# Fitting a nanobody to a nuclear pore complex subunit

The target is a Flavobacteriales protein annotated as a nuclear pore complex subunit, possibly just one domain of it.

Target sequence: MQKLFIQGSKITPEISGDPESGQIQIIGRSIPENATGFYKPLLDWINSYKKEPNSKTQLSFHLDYLNSISQKIIYDILEQMVEVNSKSELIVLWKYDEDDEEILDEGKVFKSRFDLDFQLVEVPDN

Starting nanobody: QVQLVESGGGLVQAGGSLRLSCAASGSIFRKVDMGWYRQAPGKQRELVAVITRSGRTFYADSVEGRSTISSDNAKNTVYLQLSSLKPEDTAVYYCNADERSLDSGGLFDDYWGQGTQVTVSS

This is the structural model for those sequences.
């Protein structure tokens, strides 16, 4: 299957997925007006990836803001990744910038709702 | 439920300024992130600006440097100041209130006002 790349903007994250390395990254800011349309390529890609995932998968998020519909989409992503976790190793990294208590707290909520290896990772300012 | 009432729209000459207001339900104002969106005829709705409950602000490229979003907690009101207006800013402007459902026990709720028309004449 092909690599995934979606160019980020000031209001939508950059998204990458590499089936050969098992690296999936979502970086930036998520305030899409049409979240279903924006995220559909990622969800379709995950639906294919989860059928024969890499032996080790790392899903990482590094977001400085996400709206309610984006939270729902991330919830759906994590539900799909439970199937990956049943077939191979999965680590989820929820990265948050130093002093960003809001993003940290959102990560804690996601962590509490899934039985996954979900790590809260502080990114220092320098 | 959140109720949102926009005001301040109207007709303005290019290069002019407007301030839009959005009054929100008082009991939940500090529990939501507020935003302004706009929709021109035949186009998709687009983000203009967001102000979070903690006071962070985000702006779309199309209005950055020409707009300011702000809040007045005493009046439960969010403002969008637009300056250097262009004919392409002509649109219906909508206020949005977003609870970001994970903070409210996993319920997804956002709310929209009725919109206020901004028309920029050339």
């Amino acid at each position: 299957m092909q690599k995934l790349f979606i160019q980020g903007s000031k209001i939508t994250p950059e998204i990458s997925g590499d089936p050969e390395s098992g690296q999936i990254q979502i970086i930036g800011r998520s305030i899409p007006e049409n979240a279903t349309g924006f995220y559909k390529p990622l969800l379709d890609w995950i639906n294919s990836y989860k059928k024969e995932p890499n032996s080790k998968t790392q899903l990482s998020f590094h977001l400085d803001y996400l709206n309610s519909i984006s939270q729902k989409i991330i919830y759906d992503i994590l539900e799909q990744m439970v199937e990956v976790n049943s077939k191979s190793e999965l680590i989820v990294l929820w990265k948050y910038d130093e002093d960003d208590e809001e993003i940290l707290d959102e990560g804690k909520v996601f962590k509490s709702r899934f039985d996954l290896d979900f790590q809260l990772v502080e990114v220092p300012d320098n | 439920q959140v109720q949102l009432v926009e005001s301040g729209g109207g007709l303005v000459q290019a290069g002019g300024s407007l301030r839009l207001s959005c009054a929100a339900s008082g009991s939940i104002f500090r529990k939501v992130d507020m935003g302004w969106y706009r929709q021109a005829p035949g186009k998709q709705r687009e983000l203009v600006a967001v102000i979070t409950r903690s006071g962070r602000t985000f702006y779309a490229d199309s209005v950055e440097g020409r707009s300011t979003i702000s809040s007045d907690n005493a009046k439960n009101t969010v403002y969008l100041q637009l300056s250097s207006l262009k004919p392409e800013d002509t649109a219906v402007y909508y206020c949005n209130a977003d609870e970001r459902s994970l903070d409210s026990g996993g319920l997804f709720d956002d709310y929209w006002g009725q919109g206020t028309q901004v028309t920029v004449s050339s």

Numbering runs sequentially along each chain, with no antibody scheme. The nanobody's CDR1, CDR2 and nearby framework lie against target loops carrying I31 and Y65, while CDR3 reaches the helices bearing S68 and E106. Every structure here is computed, and every binding verdict comes from those models rather than from measurement.

## CDR3 along the helices

Problem: The binder's R100 packs against target Y65 and N67, hydrogen-bonds to S68 through its backbone, and forms salt bridges with E102 and E106. Is R100K a poorer binder?

Solution: No, it is predicted to be better, and becomes the running best. Lysine gives up target E102 but keeps E106, adding a hydrogen bond to the L66 backbone and packing against Q71. Its slimmer tip probably fits this site better.

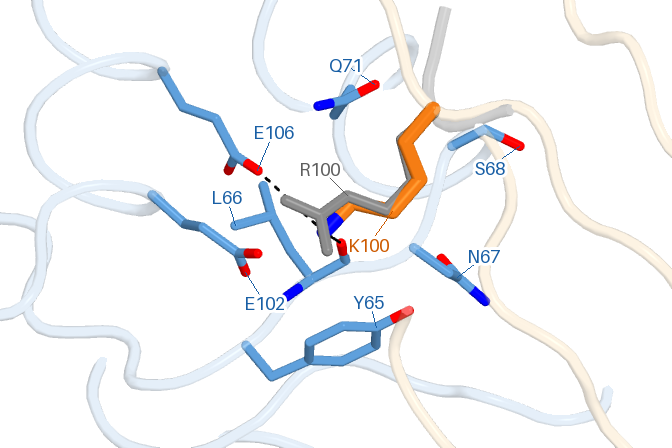
R100K near target L66, Q71 and E106, with the old side chain gray, the new one orange and target residues blue. Only one of the repeated predictions is pictured each time, with dashes for its possible hydrogen bonds; the text follows the consensus of the predictions, so the two can differ.

Problem: Binder L102 rests on target V109 and F110, its backbone bonding to R113, while binder F108 rests on S68, I69 and K72. Does L102R/F108G hold on as well as before?

Solution: Yes, even better in the prediction, so both substitutions carry forward. The arginine only grazes the target, but the backbones of binder G108 and S101 now hydrogen-bond to target K72 and Q71, respectively. Losing the bulky ring may let the loop settle closer, though neither substitution is tested alone.

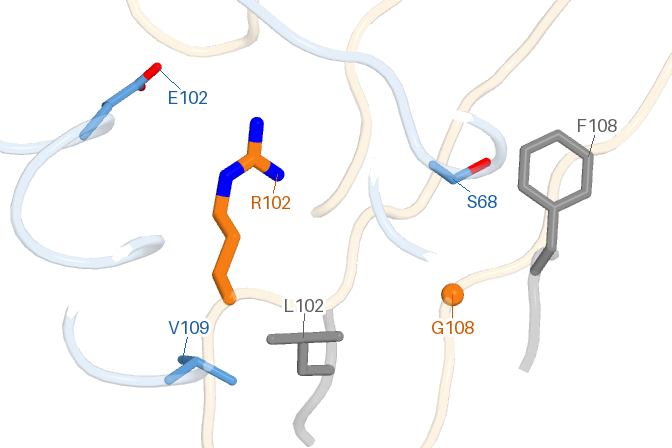
L102R/F108G near target S68, E102 and V109, with the old binder overlaid on the new pose.

Problem: Binder D103 only brushes target V109. Is binding preserved in D103E?

Solution: Yes, predicted binding is essentially preserved, and the running best stays. Glutamate is equally peripheral, so its extra length seems to find no partner.

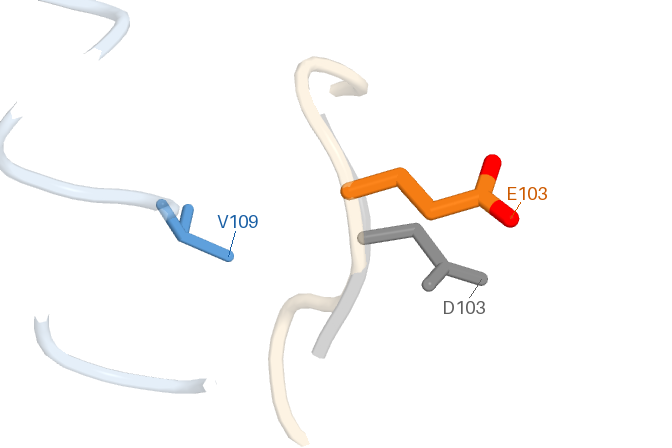
D103E beside target V109.

## The acidic patch and the region around S68

Problem: In CDR2, S54 hydrogen-bonds to target E102. Does S54R enhance binding?

Solution: No, modelled binding is about the same, and serine stays. The arginine merely skims target E101 and E102, while binder R53 gains a salt bridge to E102. The gain and loss may cancel.

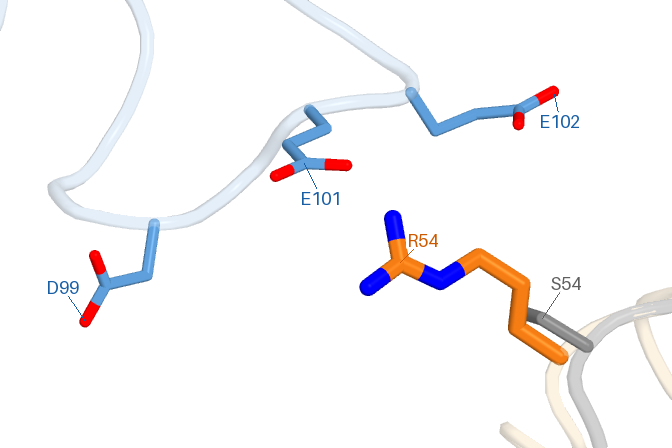
S54R near target D99, E101 and E102.

Problem: Binder K100 pairs with target E106, and the backbones of binder S101 and G108 bond to target Q71 and K72. Gain, loss or no change from K100E/S101H/G108D?

Solution: A large predicted loss. The new glutamate sits near the like-charged target E106, and both backbone bonds disappear, although the aspartate packs against S68 and K72. Repulsion is a plausible cause, but the other substitutions may contribute.

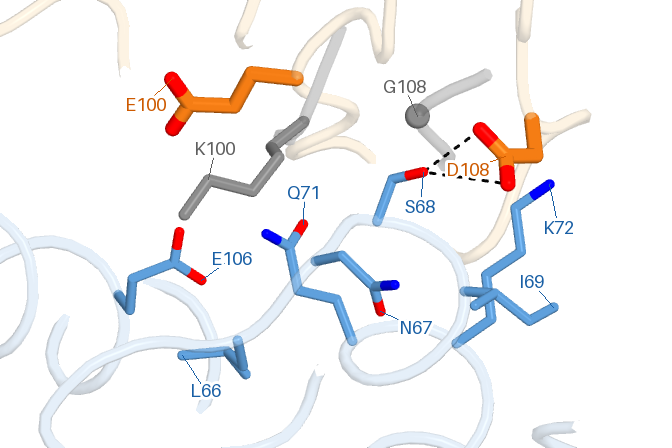
K100E and G108D near target S68, K72 and E106.

Problem: Binder D98 hydrogen-bonds to target S68, including its backbone, while binder R102 makes only glancing contact and S104 nothing steady. Does D98Y/R102Y/S104T improve, impair or maintain binding?

Solution: It is expected to impair binding severely. Y98 packs against target N67 and S68 without the hydrogen bonds, and binder K100 loses its packing on N67 and Q71. Y102 reaches target D105 and E106, while T104 stays clear. The ring at 98 may crowd a site suited to a small acceptor.

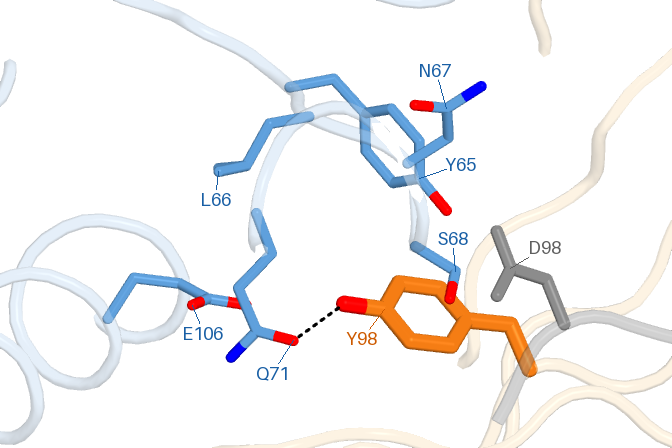
D98Y near target N67, S68 and Q71.

Problem: Binder G108 meets target K72 through a backbone hydrogen bond. Is G108Q a poorer binder than the running best?

Solution: Yes, it is predicted to be poorer. That bond vanishes, and a new one from the binder's D103 backbone to target R113 does not compensate. Glycine probably permits a close approach or backbone shape that larger residues resist.

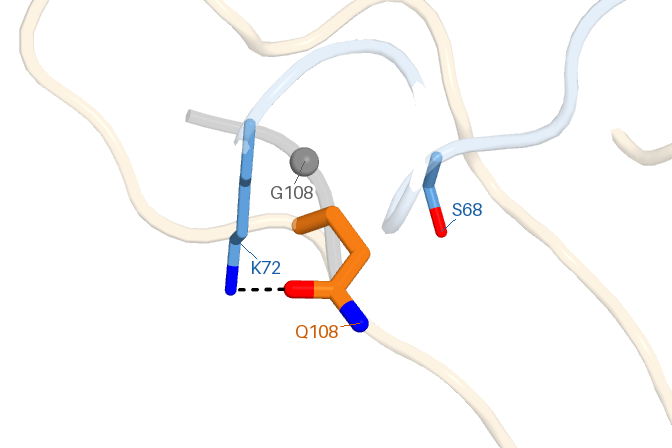
G108Q beside target S68 and K72.

Problem: Binder F58 lies on target R29, I31 and Y65, while binder D98 grips S68 and K100 pairs with E106. Does F58Y/D98Q/K100T hold on as well as before?

Solution: No, its modelled hold is far weaker. Y58 keeps the same packing, but Q98 retains only the bond to the target's S68 backbone, and T100 loses the salt bridge and most of its contact. The CDR3 substitutions therefore look the likelier causes.

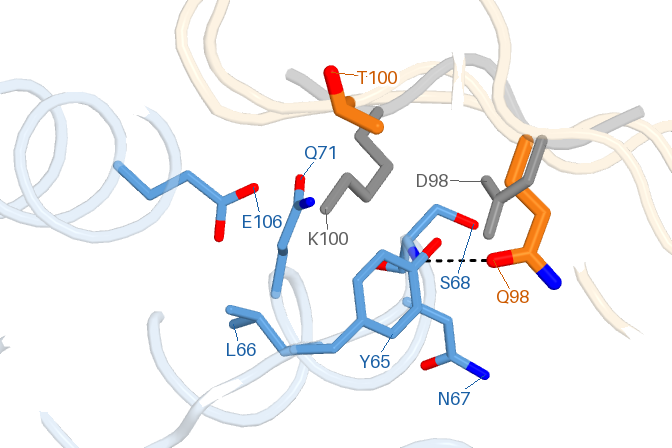
K100T and D98Q near target N67, S68 and E106.

## The CDR2 strands and the base of CDR3

Problem: Binder Y59 has only slight contact with target K10. Is binding preserved in Y59F?

Solution: Yes, predicted binding is essentially unchanged, so tyrosine stays. Phenylalanine is just as marginal, suggesting the hydroxyl contributes little.

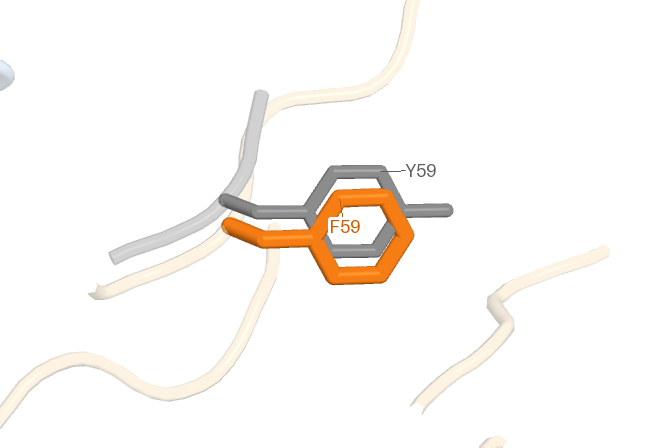
Y59F, with no target residue near enough to draw.

Problem: Binder K100 bonds to target E106 and the L66 backbone, while binder D103 grazes V109. Does K100M/D103M enhance binding?

Solution: No, it reduces predicted binding. M100 still packs against target N67 and Q71 but loses both polar links, and M103 finds no steady partner. Methionine roughly matches lysine's shape, so the missing charge probably matters.

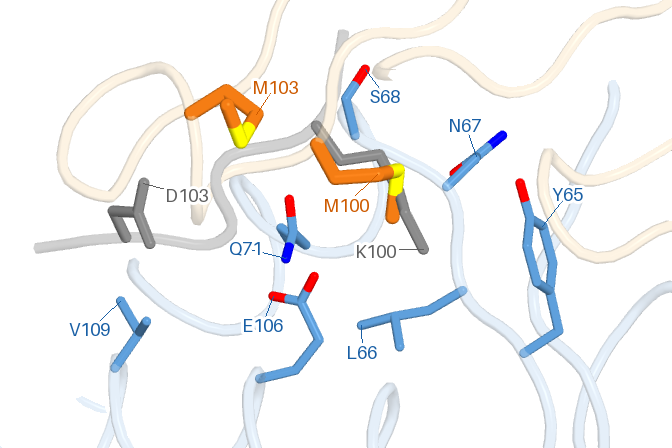
K100M/D103M near target L66, Q71, E106 and V109.

Problem: Binder D98 bonds to target S68, which binder D110 just brushes, and the binder's G105 backbone bonds to target R113. Gain, loss or no change from D98E/G105P/D110N?

Solution: A predicted loss. E98 keeps the hydrogen bonds, N110 remains marginal, and P105 packs against target Y75, V109 and F110. However, the backbone bonds to target Q71 and K72 disappear, perhaps because proline reshapes the loop.

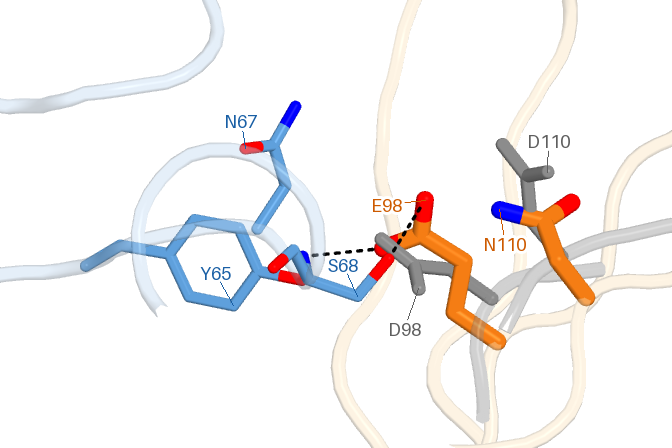
D98E and D110N near target Y65, N67 and S68.

Problem: Binder V50 packs against target I31. Does V50I improve, impair or maintain binding?

Solution: It likely maintains predicted binding, and valine stays. Isoleucine makes the same contact, while binder L47 loses touch with target I11. The extra carbon appears tolerated but unrewarded.

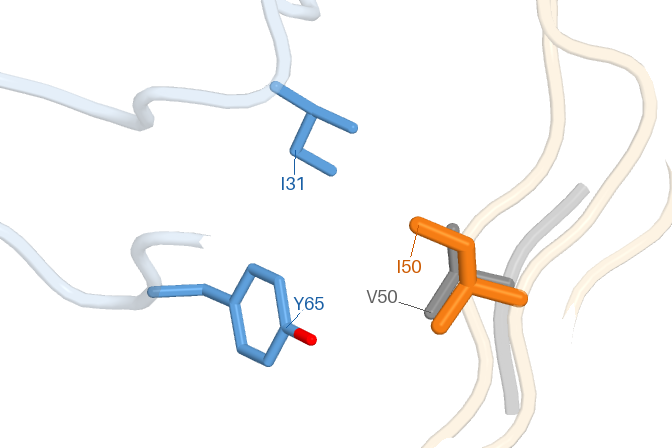
V50I beside target I31 and Y65.

Problem: The binder's F58 ring covers target R29, I31 and Y65. Is F58T a poorer binder?

Solution: Yes, poorer in the model. Threonine still touches target R29 and I31, even hydrogen-bonding to R29, but no longer reaches Y65. The aromatic surface seems worth more than that bond.

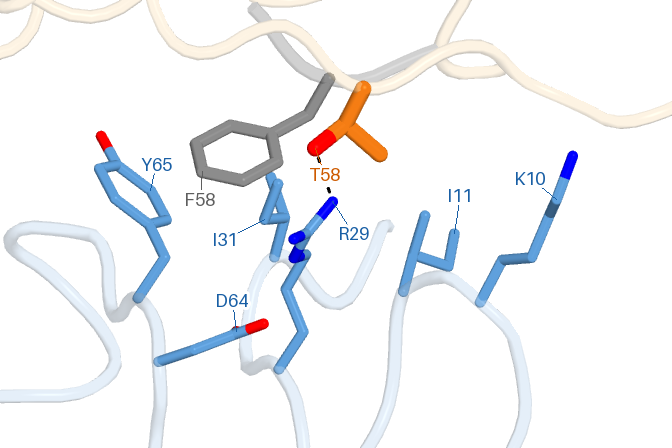
F58T among target R29, I31 and Y65.

## The CDR loops and the target's tyrosines

Problem: Binder S54 hydrogen-bonds to target E102, the binder's S101 backbone bonds to Q71, and binder G106 skims R113. Does S54R/S101M/G106P hold on as well as before?

Solution: Yes, and it is predicted to hold better, becoming the running best. M101 keeps the backbone bond and packs against target Y75, V109 and F110. R54 forms a salt bridge with target E101, while P106 stays peripheral. Since S54R alone made little difference, methionine's hydrophobic packing is an attractive explanation, though proline or the combination could matter.

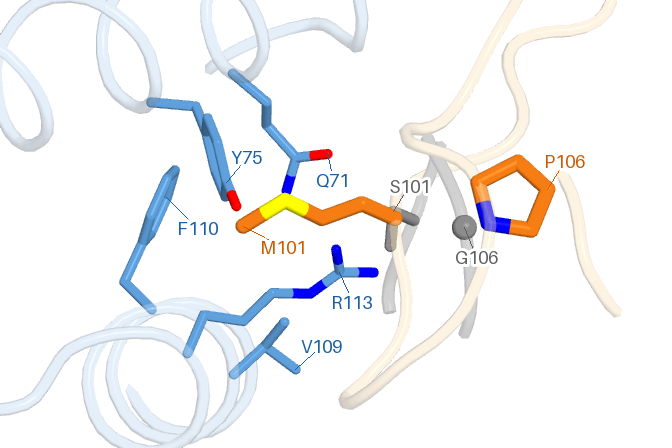
S101M and G106P near target Y75, V109, F110 and R113.

Problem: Binder D33 packs against and hydrogen-bonds to target Y65, the binder's G105 backbone bonds to R113, and binder D110 grazes S68. Is binding preserved in D33L/G105P/D110S?

Solution: No, predicted binding falls sharply. L33 keeps only the packing, P105 loses the R113 bond, and S110 makes no steady contact. Binder T52 and R54 also lose hydrogen bonds to target E102. Burying target Y65 without its polar partner may be costly, but the blame cannot be separated.

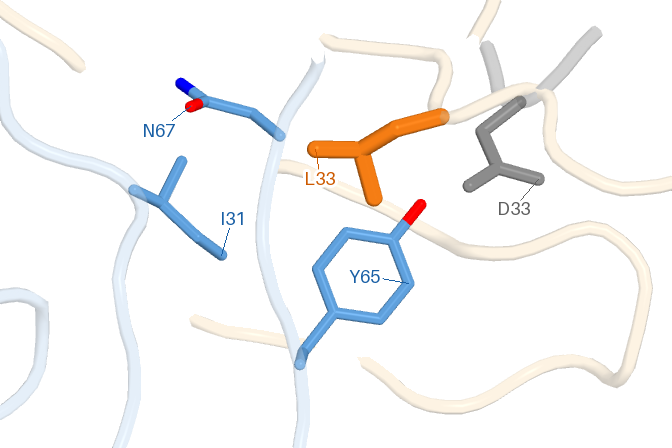
D33L near target I31, Y65 and N67.

## What the target wants

The best design overall carries S54R/R100K/S101M/L102R/G106P/F108G. It is predicted to bind far better than the start, with a confidently modelled interface.

Final sequence: QVQLVESGGGLVQAGGSLRLSCAASGSIFRKVDMGWYRQAPGKQRELVAVITRRGRTFYADSVEGRSTISSDNAKNTVYLQLSSLKPEDTAVYYCNADEKMRDSGPLGDDYWGQGTQVTVSS

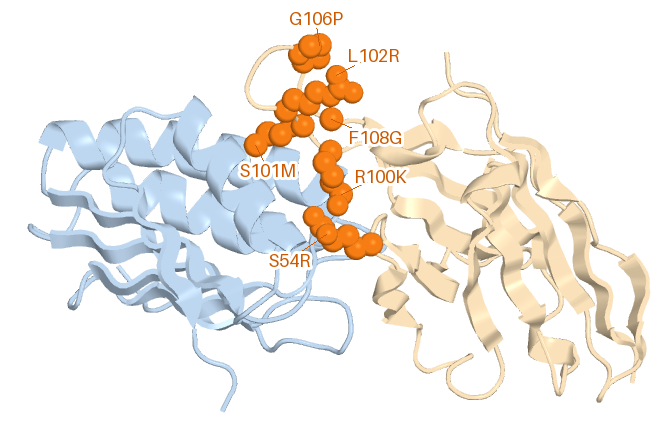
The final complex, with the target pale blue, the binder pale orange and side chains that differ from the start as orange spheres.

The predictions favor lysine at binder position 100, reaching target E106 and the L66 backbone, and glycine at 108, with its backbone against target K72. They favor an aromatic ring at 58 over target R29 and Y65. Less certainly, because the evidence comes from combined substitutions, they favor aspartates at 33 and 98 for target Y65 and S68, methionine at 101 for the Y75, V109 and F110 patch, and arginine at 54 facing the acidic E101 and E102.

Conservative substitutions at binder positions 50, 59 and 103 make little predicted difference. The models argue against acidic or neutral residues at 100, bulk at 108 and a small residue at 58. Proline at 105 also warrants caution, since both candidates containing it fare worse.